# A helical minibinder against the UPF0102 protein HMPREF3175_01410

The starting design is a 64-residue minibinder that lays two helices against the UPF0102 protein HMPREF3175_01410 from Micrococcaceae. All structures and binding effects described here are computed predictions, and nothing has been measured.

Target sequence: MASTNSGTDRVAEKVRRRIELGQRGEEFAAGWCQNNGIFVLERNWRGTRGELDIVGLDLNTHELVALEVKTRSGTGYGLPAEAITGPKFERLQRLIWEYARTGENTAGLALRGVDTRVDVLGIVWPPDATEPTTVEHYREVAGA

Starting binder sequence: EFSEKEKLEMIIESLENIEKFSDKIRDAIENGNIDIQKIKDNLILIYMSTARIKKPLRELEKQR

Backbone model:
Amino acid sequence: MASTNSGTDRVAEKVRRRIELGQRGEEFAAGWCQNNGIFVLERNWRGTRGELDIVGLDLNTHELVALEVKTRSGTGYGLPAEAITGPKFERLQRLIWEYARTGENTAGLALRGVDTRVDVLGIVWPPDATEPTTVEHYREVAGA
Amino acid sequence: EFSEKEKLEMIIESLENIEKFSDKIRDAIENGNIDIQKIKDNLILIYMSTARIKKPLRELEKQR
């Protein structure tokens, strides 16, 4: 008799909150790039086998950067160390190479011969906070 | 490794980019569409284009 929808509703609401948190994190990351020497070329770029959260240009090293954004609402601070699995790292590398090769970037910038790298931006954004409490940039990560 | 021809092509492409981004700034000013962020973006893209000339140019210099 009493099969309730409350379990399904709670799962759906949890998924929604996680998506919204991810979107807030990505929006924050784009602004963070601007203040940290990375010019944003694309957001949520779709390649053949996946998406890149942010594609940027490092103004100091002149590298093309795939910036993976990891946002969580955890109660702990200071530990956003995120390993990227070997397969995911390889996929991100193939995606940033695909981006550079297509020549159809939004800015129309020539990218022939550009060096590429993969970075992670780890963000801790507690519920009800107006801004993140922890932001850590993991430069040039390598797959495991 | 890039050949000498490919390095020259990279330099030429970057020079063409500089002309293009400069033209966008000029057109914005002349047409009265002053969007400061867009002007800043094109200036950054010009800067990046000059930086992308340096690497192949230095490599060609070493080959001589």

Helix 1 follows a target loop running from Ala107 to Asp115, hydrogen-bonding to its backbone and pairing two glutamates with its Arg112. Helix 2 touches the same loop and also covers a largely hydrophobic surface formed by the target's Leu59 and its strand residues Phe39, Leu57 and His62. Every mutation is in the binder. Each variant is made from, and compared with, the baseline, meaning the best design so far.

## The target loop and the neighbouring strands

M10Q/L45I/R52S scores far below the starting design. In the baseline, binder Met10 rests on target Arg112 and Gly113, binder Leu45 lies against target Phe39, Ala107 and Leu109, and binder Arg52 hydrogen-bonds to the loop backbone. The variant cannot be placed reliably, and no single mutation can be blamed.

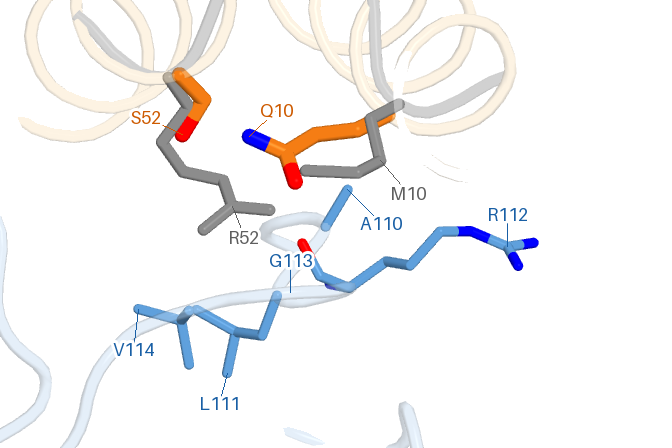
R52S and M10Q, laid onto the baseline pose near target Ala110 to Val114, with old side chains gray, new ones orange and target residues blue. In every panel, a dashed line is a polar contact in that particular model; the text counts only contacts that most of the models share.

F21D/I44M/K55E is expected to hurt badly, and its binding mode is uncertain. The binder gives up an aromatic ring on target Leu109 and reshapes the side chain covering target Phe39 and Leu59. Its Lys55, which pairs with target Asp115, becomes an acid that may repel that partner.

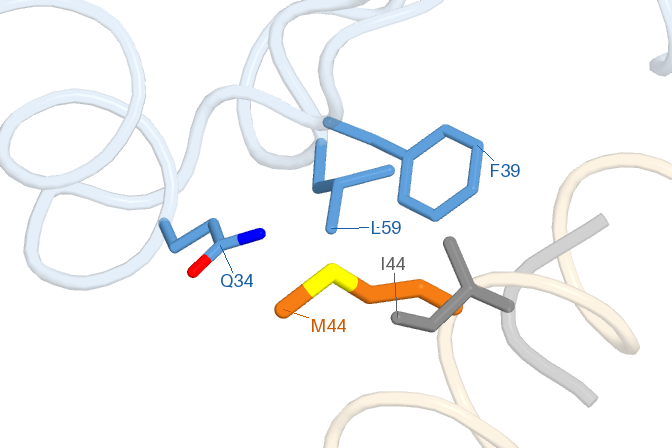
I44M beside target Gln34, Phe39 and Leu59.

F2R/K20Y/F21V/R52E also falls far below the baseline, with no dependable pose. Binder Phe2 and Phe21 normally touch target Gly113 and Leu109, while binder Lys20 and Arg52 donate hydrogen bonds to the loop backbone. A glutamate side chain cannot serve as such a donor, one plausible contribution among several.

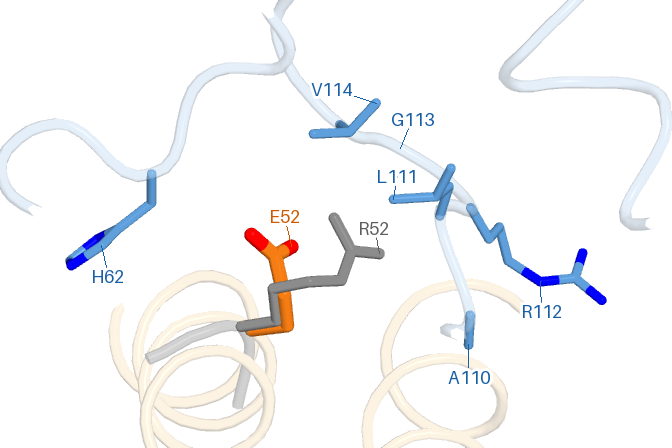
R52E, laid onto the baseline pose, with target His62 and Ala110 to Val114.

With E6D/M10E/R52Q, the design scores far lower and has no well-defined position on the target. Binder Glu6 only grazes target Arg112, so the likelier costs are a charge replacing hydrophobic Met10 and a shorter, neutral substitute for Arg52, both facing the target loop.

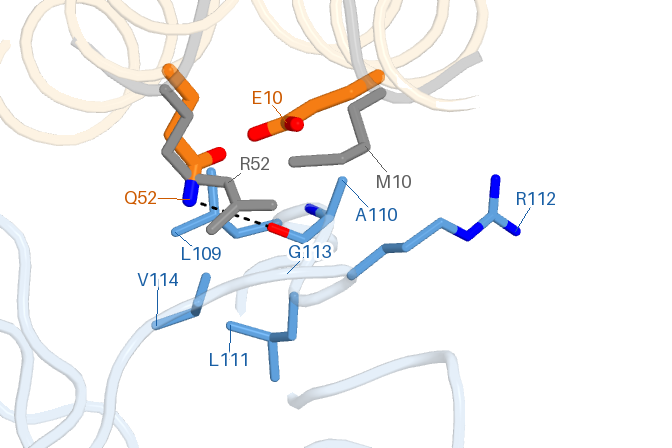
R52Q and M10E along target Leu109 to Val114.

L45V alone is expected to hurt severely. The binder's leucine reaches target Phe39, Ala107 and Leu109, joining strand and loop in one hydrophobic patch. Valine is shorter and less suited to a helix, either of which could explain why no convincing complex emerges.

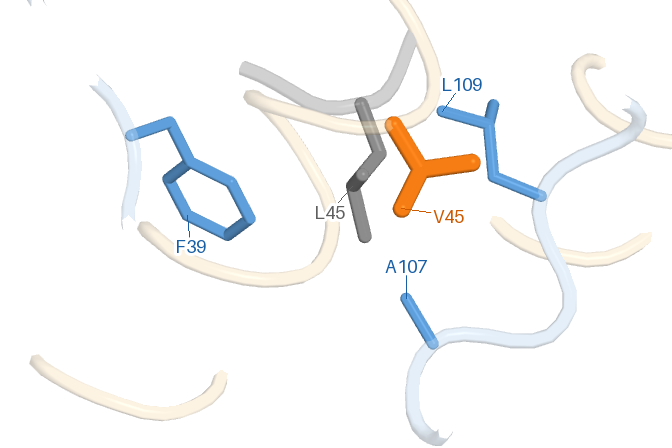
L45V, laid onto the baseline pose, with target Phe39, Ala107 and Leu109.

F21Y/L45V/A51L/R52P scores far below the baseline. It includes the valine that is costly alone, enlarges the side chains facing target Leu109 and His62, and replaces the binder's loop-binding arginine with proline, which probably distorts helix 2. The pose is too uncertain to separate these effects.

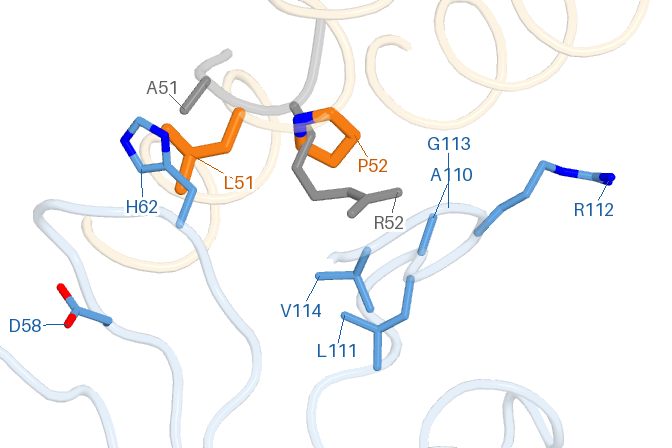
R52P and A51L, laid onto the baseline pose, near target Asp58, His62 and Ala110 to Val114.

F2D is expected to hurt. Phe2, in a loop at the binder's N terminus, lies on target Gly113, whereas aspartate finds no lasting contact. Binder Asn17 also loses its hydrogen bond to target Gly108. A flat ring probably covers the exposed backbone of a glycine better than a small acid does.

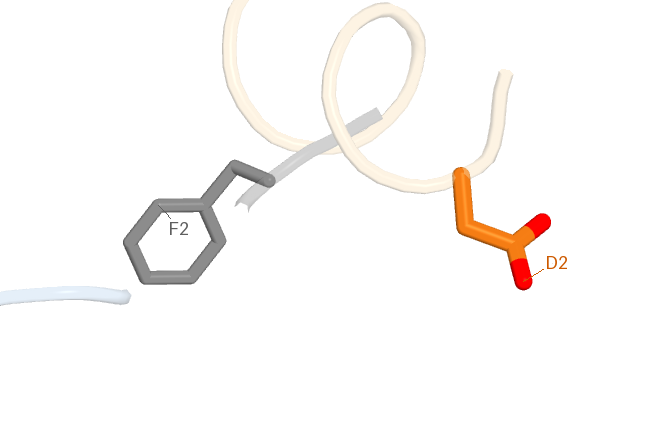
F2D, with the old binder laid onto the new pose and no target residue near enough to draw.

R52T scores below the baseline. The binder's arginine bonds to the backbone of target Ala110 and Arg112 and leans on target Leu111 and Val114, but threonine scarcely reaches the loop. Binder Glu13 and Asn17 lose contacts too, suggesting that the long side chain helps seat both helices.

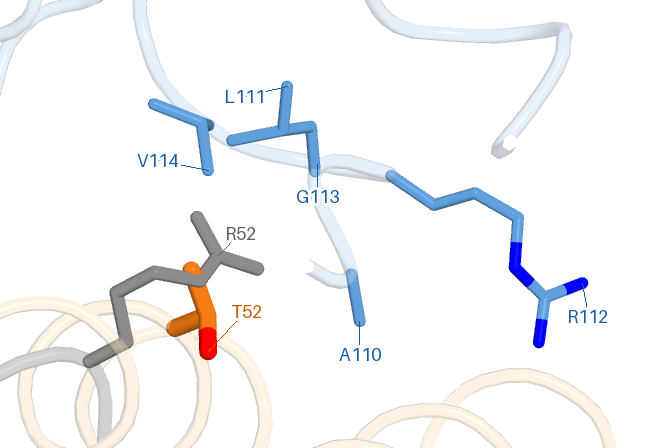
R52T facing target Ala110 to Val114.

L45Y is expected to help, and it becomes the baseline. Binder Tyr45 meets the same target residues as leucine, Phe39, Ala107 and Leu109, and its ring plausibly fills the patch more fully, the converse of valine. Elsewhere, binder Tyr47 gains contact with target His62, while binder Glu13 and Asn17 give up some loop contacts and binder Arg52 sits near the like charge of target Arg112.

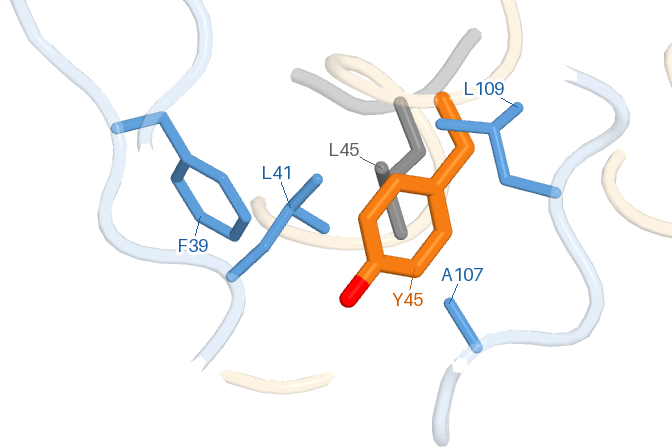
L45Y among target Phe39, Leu41, Ala107 and Leu109.

## Around target Ala110, Gly113 and His62

E6D/K7S/N17S/K62R scores above the new baseline, and all four mutations are carried forward. The contacts do not readily explain why. Binder Ser17 only brushes target Ala110, where asparagine made a hydrogen bond, binder Asp6 stays at the fringe of target Arg112, and binder positions 7 and 62 have no persistent partner. The visible gain is binder Tyr47 settling against target Leu59.

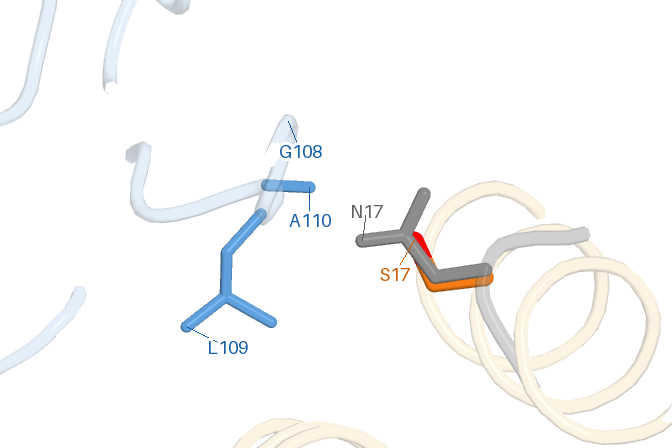
N17S beside target Gly108, Leu109 and Ala110.

F2N/D6S/D41V/A51T is expected to hurt greatly and yields no trustworthy pose. It removes the ring over target Gly113 and an acid near target Arg112. It also puts β-branched residues, generally unfavourable in helices, where binder Asp41 meets target Phe39 and binder Ala51 meets target His62. Any of these may contribute.

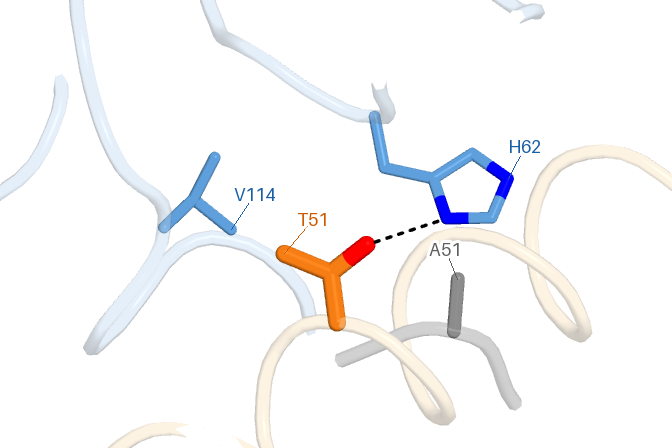
A51T near target His62 and Val114.

The single mutation M10F drops the design far below the baseline. Binder Met10 fits against target Arg112 and Gly113, and with phenylalanine the binding mode becomes unclear. Hydrophobicity alone seems insufficient here, perhaps because a flexible chain can follow the loop where a rigid ring cannot.

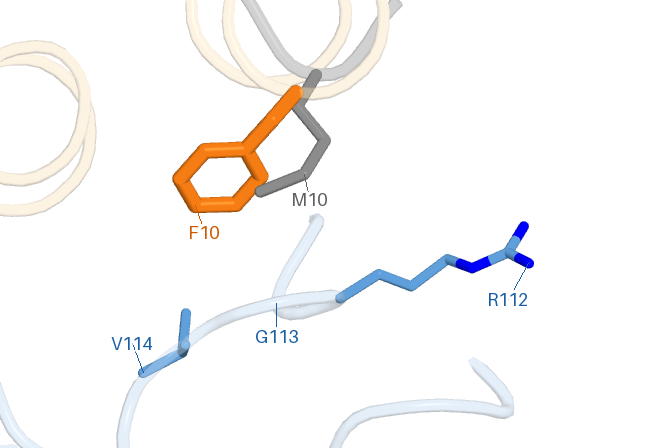
M10F beside target Arg112, Gly113 and Val114.

## The Phe39 surface and the loop backbone

F2K/I44W/Y45F scores far below the baseline, without a settled pose. The binder loses its ring on target Gly113 and its Tyr45 hydroxyl, while a bulky tryptophan may crowd target Phe39. Because the mutations come together, they do not show whether the hydroxyl matters.

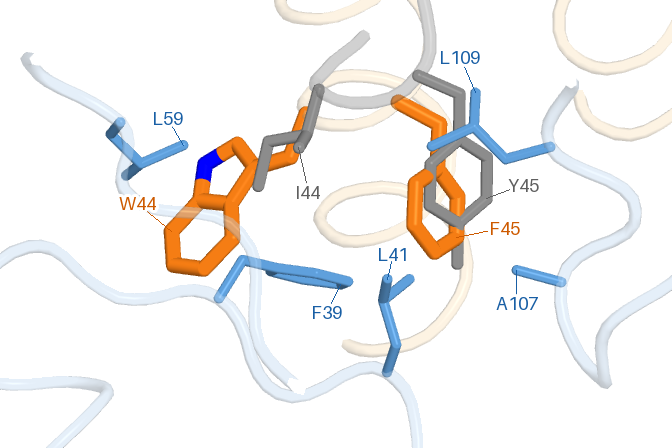
Y45F and I44W with target Phe39, Leu41, Leu59, Ala107 and Leu109.

S17D/I44V/A51Q is expected to help and takes over as the baseline. Binder Asp17 restores a hydrogen bond to the backbone of target Ala110, binder Gln51 adds one to target His62, and the smaller binder Val44 still touches target Phe39. Binder Tyr45 now extends to target Leu41, although binder Tyr47 lets go of target Leu59. The new polar contacts are a plausible source of the gain, but no mutation is isolated.

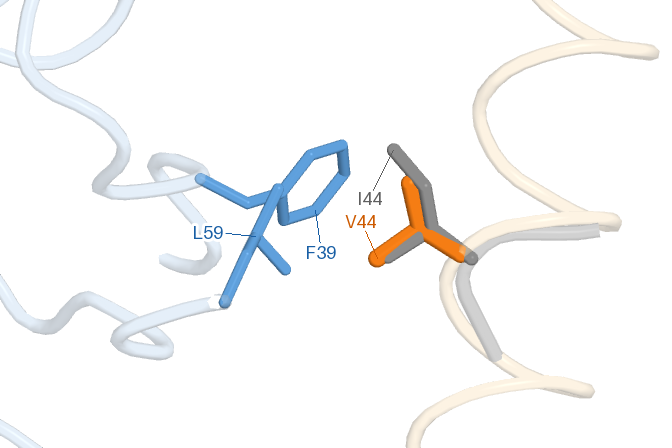
I44V next to target Phe39 and Leu59.

D17N/S49A/Q51A scores below this baseline. Binder Asn17 keeps the bond to target Ala110, and binder position 49 remains marginal to target Leu109. Binder Ala51 touches target His62 but cannot hydrogen-bond to it, and binder Tyr45 loses target Leu41. This pattern suggests, without proving, that the glutamine is useful.

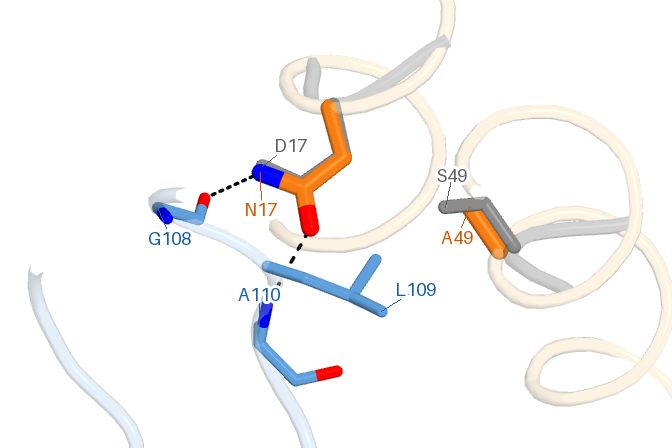
D17N and S49A near target Gly108, Leu109 and Ala110.

K20Y/Y47N/M48K/R52Y is expected to hurt heavily, and no reliable complex is predicted. The replaced side chains supply hydrogen bonds to target His62 and to the backbone of target Gly108 and Arg112. Lysine also brings a charge to where binder Met48 covers target Leu57, probably a poor match for that nonpolar surface.

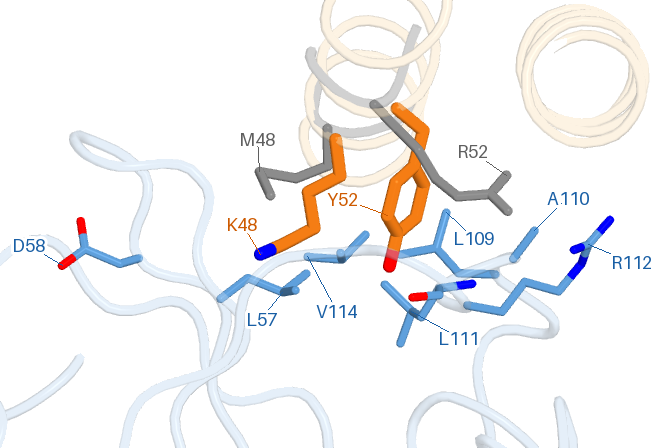
R52Y and M48K, laid onto the baseline pose, with target residues including Leu57, Ala110, Arg112 and Val114.

E9G/F21L/K55D lands far below the baseline and leaves the pose in doubt. It removes the salt bridges to target Arg112 and Asp115 and shrinks the side chain on target Leu109. Glycine may also loosen helix 1, and the new aspartate may repel target Asp115.

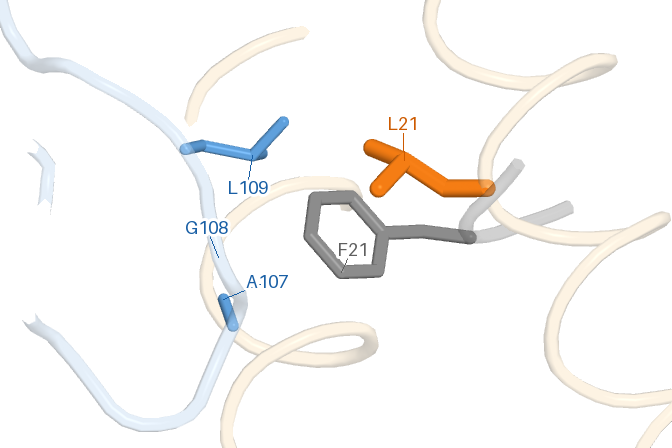
F21L beside target Ala107, Gly108 and Leu109.

D17L on its own is expected to hurt sharply. The binder's leucine touches target Ala110 but cannot reproduce the aspartate's hydrogen bond. Binder Lys20 loses its bond to target Gly108 and binder Tyr45 its contact with target Leu41, although binder Tyr47 regains a bond to target Leu59. Since asparagine, serine and aspartate all appear in baselines, this position seems to need a small polar residue more than any one bond.

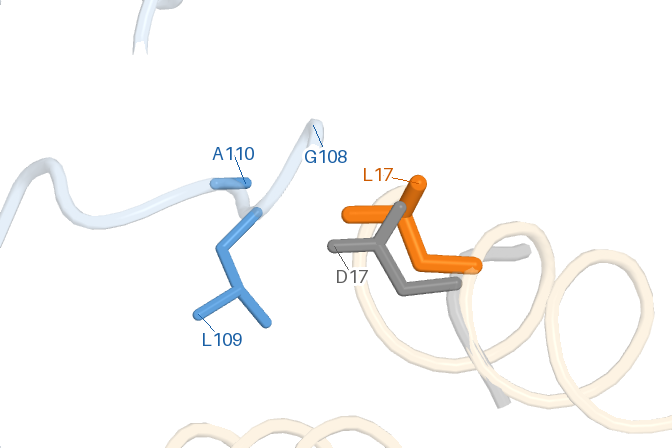
D17L facing target Gly108, Leu109 and Ala110.

## The interface as a whole

The best design carries E6D/K7S/N17D/I44V/L45Y/A51Q/K62R. It scores far above the starting design, and its interface is predicted with confidence.

Final binder sequence: EFSEKDSLEMIIESLEDIEKFSDKIRDAIENGNIDIQKIKDNLVYIYMSTQRIKKPLRELERQR

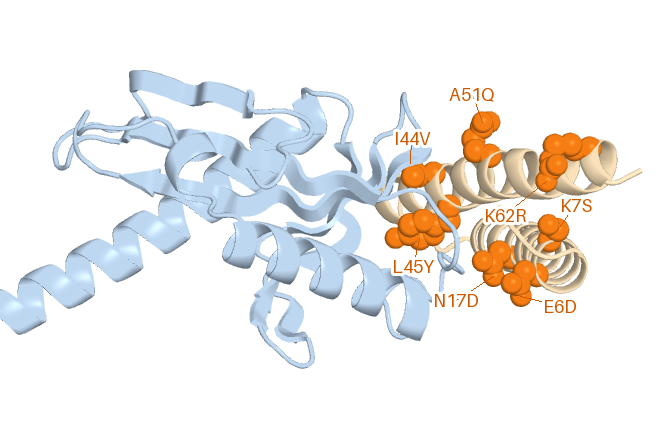
The whole final complex, with the target pale blue, the binder pale orange and side chains that differ from the start as orange spheres.

The predictions favor a binder that covers the target's hydrophobic patch while meeting its loop with polar groups. On helix 2, tyrosine is preferred at position 45, where it spans target Phe39, Leu41, Ala107 and Leu109. A modest aliphatic residue at binder position 44 and methionine at 48 flank it, and binder Tyr47 and Gln51 hydrogen-bond to target His62.

Along the loop, the favored binder has a long arginine at 52 and a small polar residue at 17 facing the backbone, joined by its Lys20. Its Phe2 and flexible Met10 cover target Gly113, and its Phe21 covers target Leu109. Binder Asp6, Glu9 and Glu13 pair with target Arg112, and binder Lys55 with target Asp115, though none of these salt bridges is tested alone.

The clearest things to avoid in the binder are valine at 45, leucine at 17, phenylalanine at 10, threonine at 52 and aspartate at 2. On the weaker evidence of combined mutations, the predictions also disfavor an acid at 55, a charge at 48 and great bulk at 44.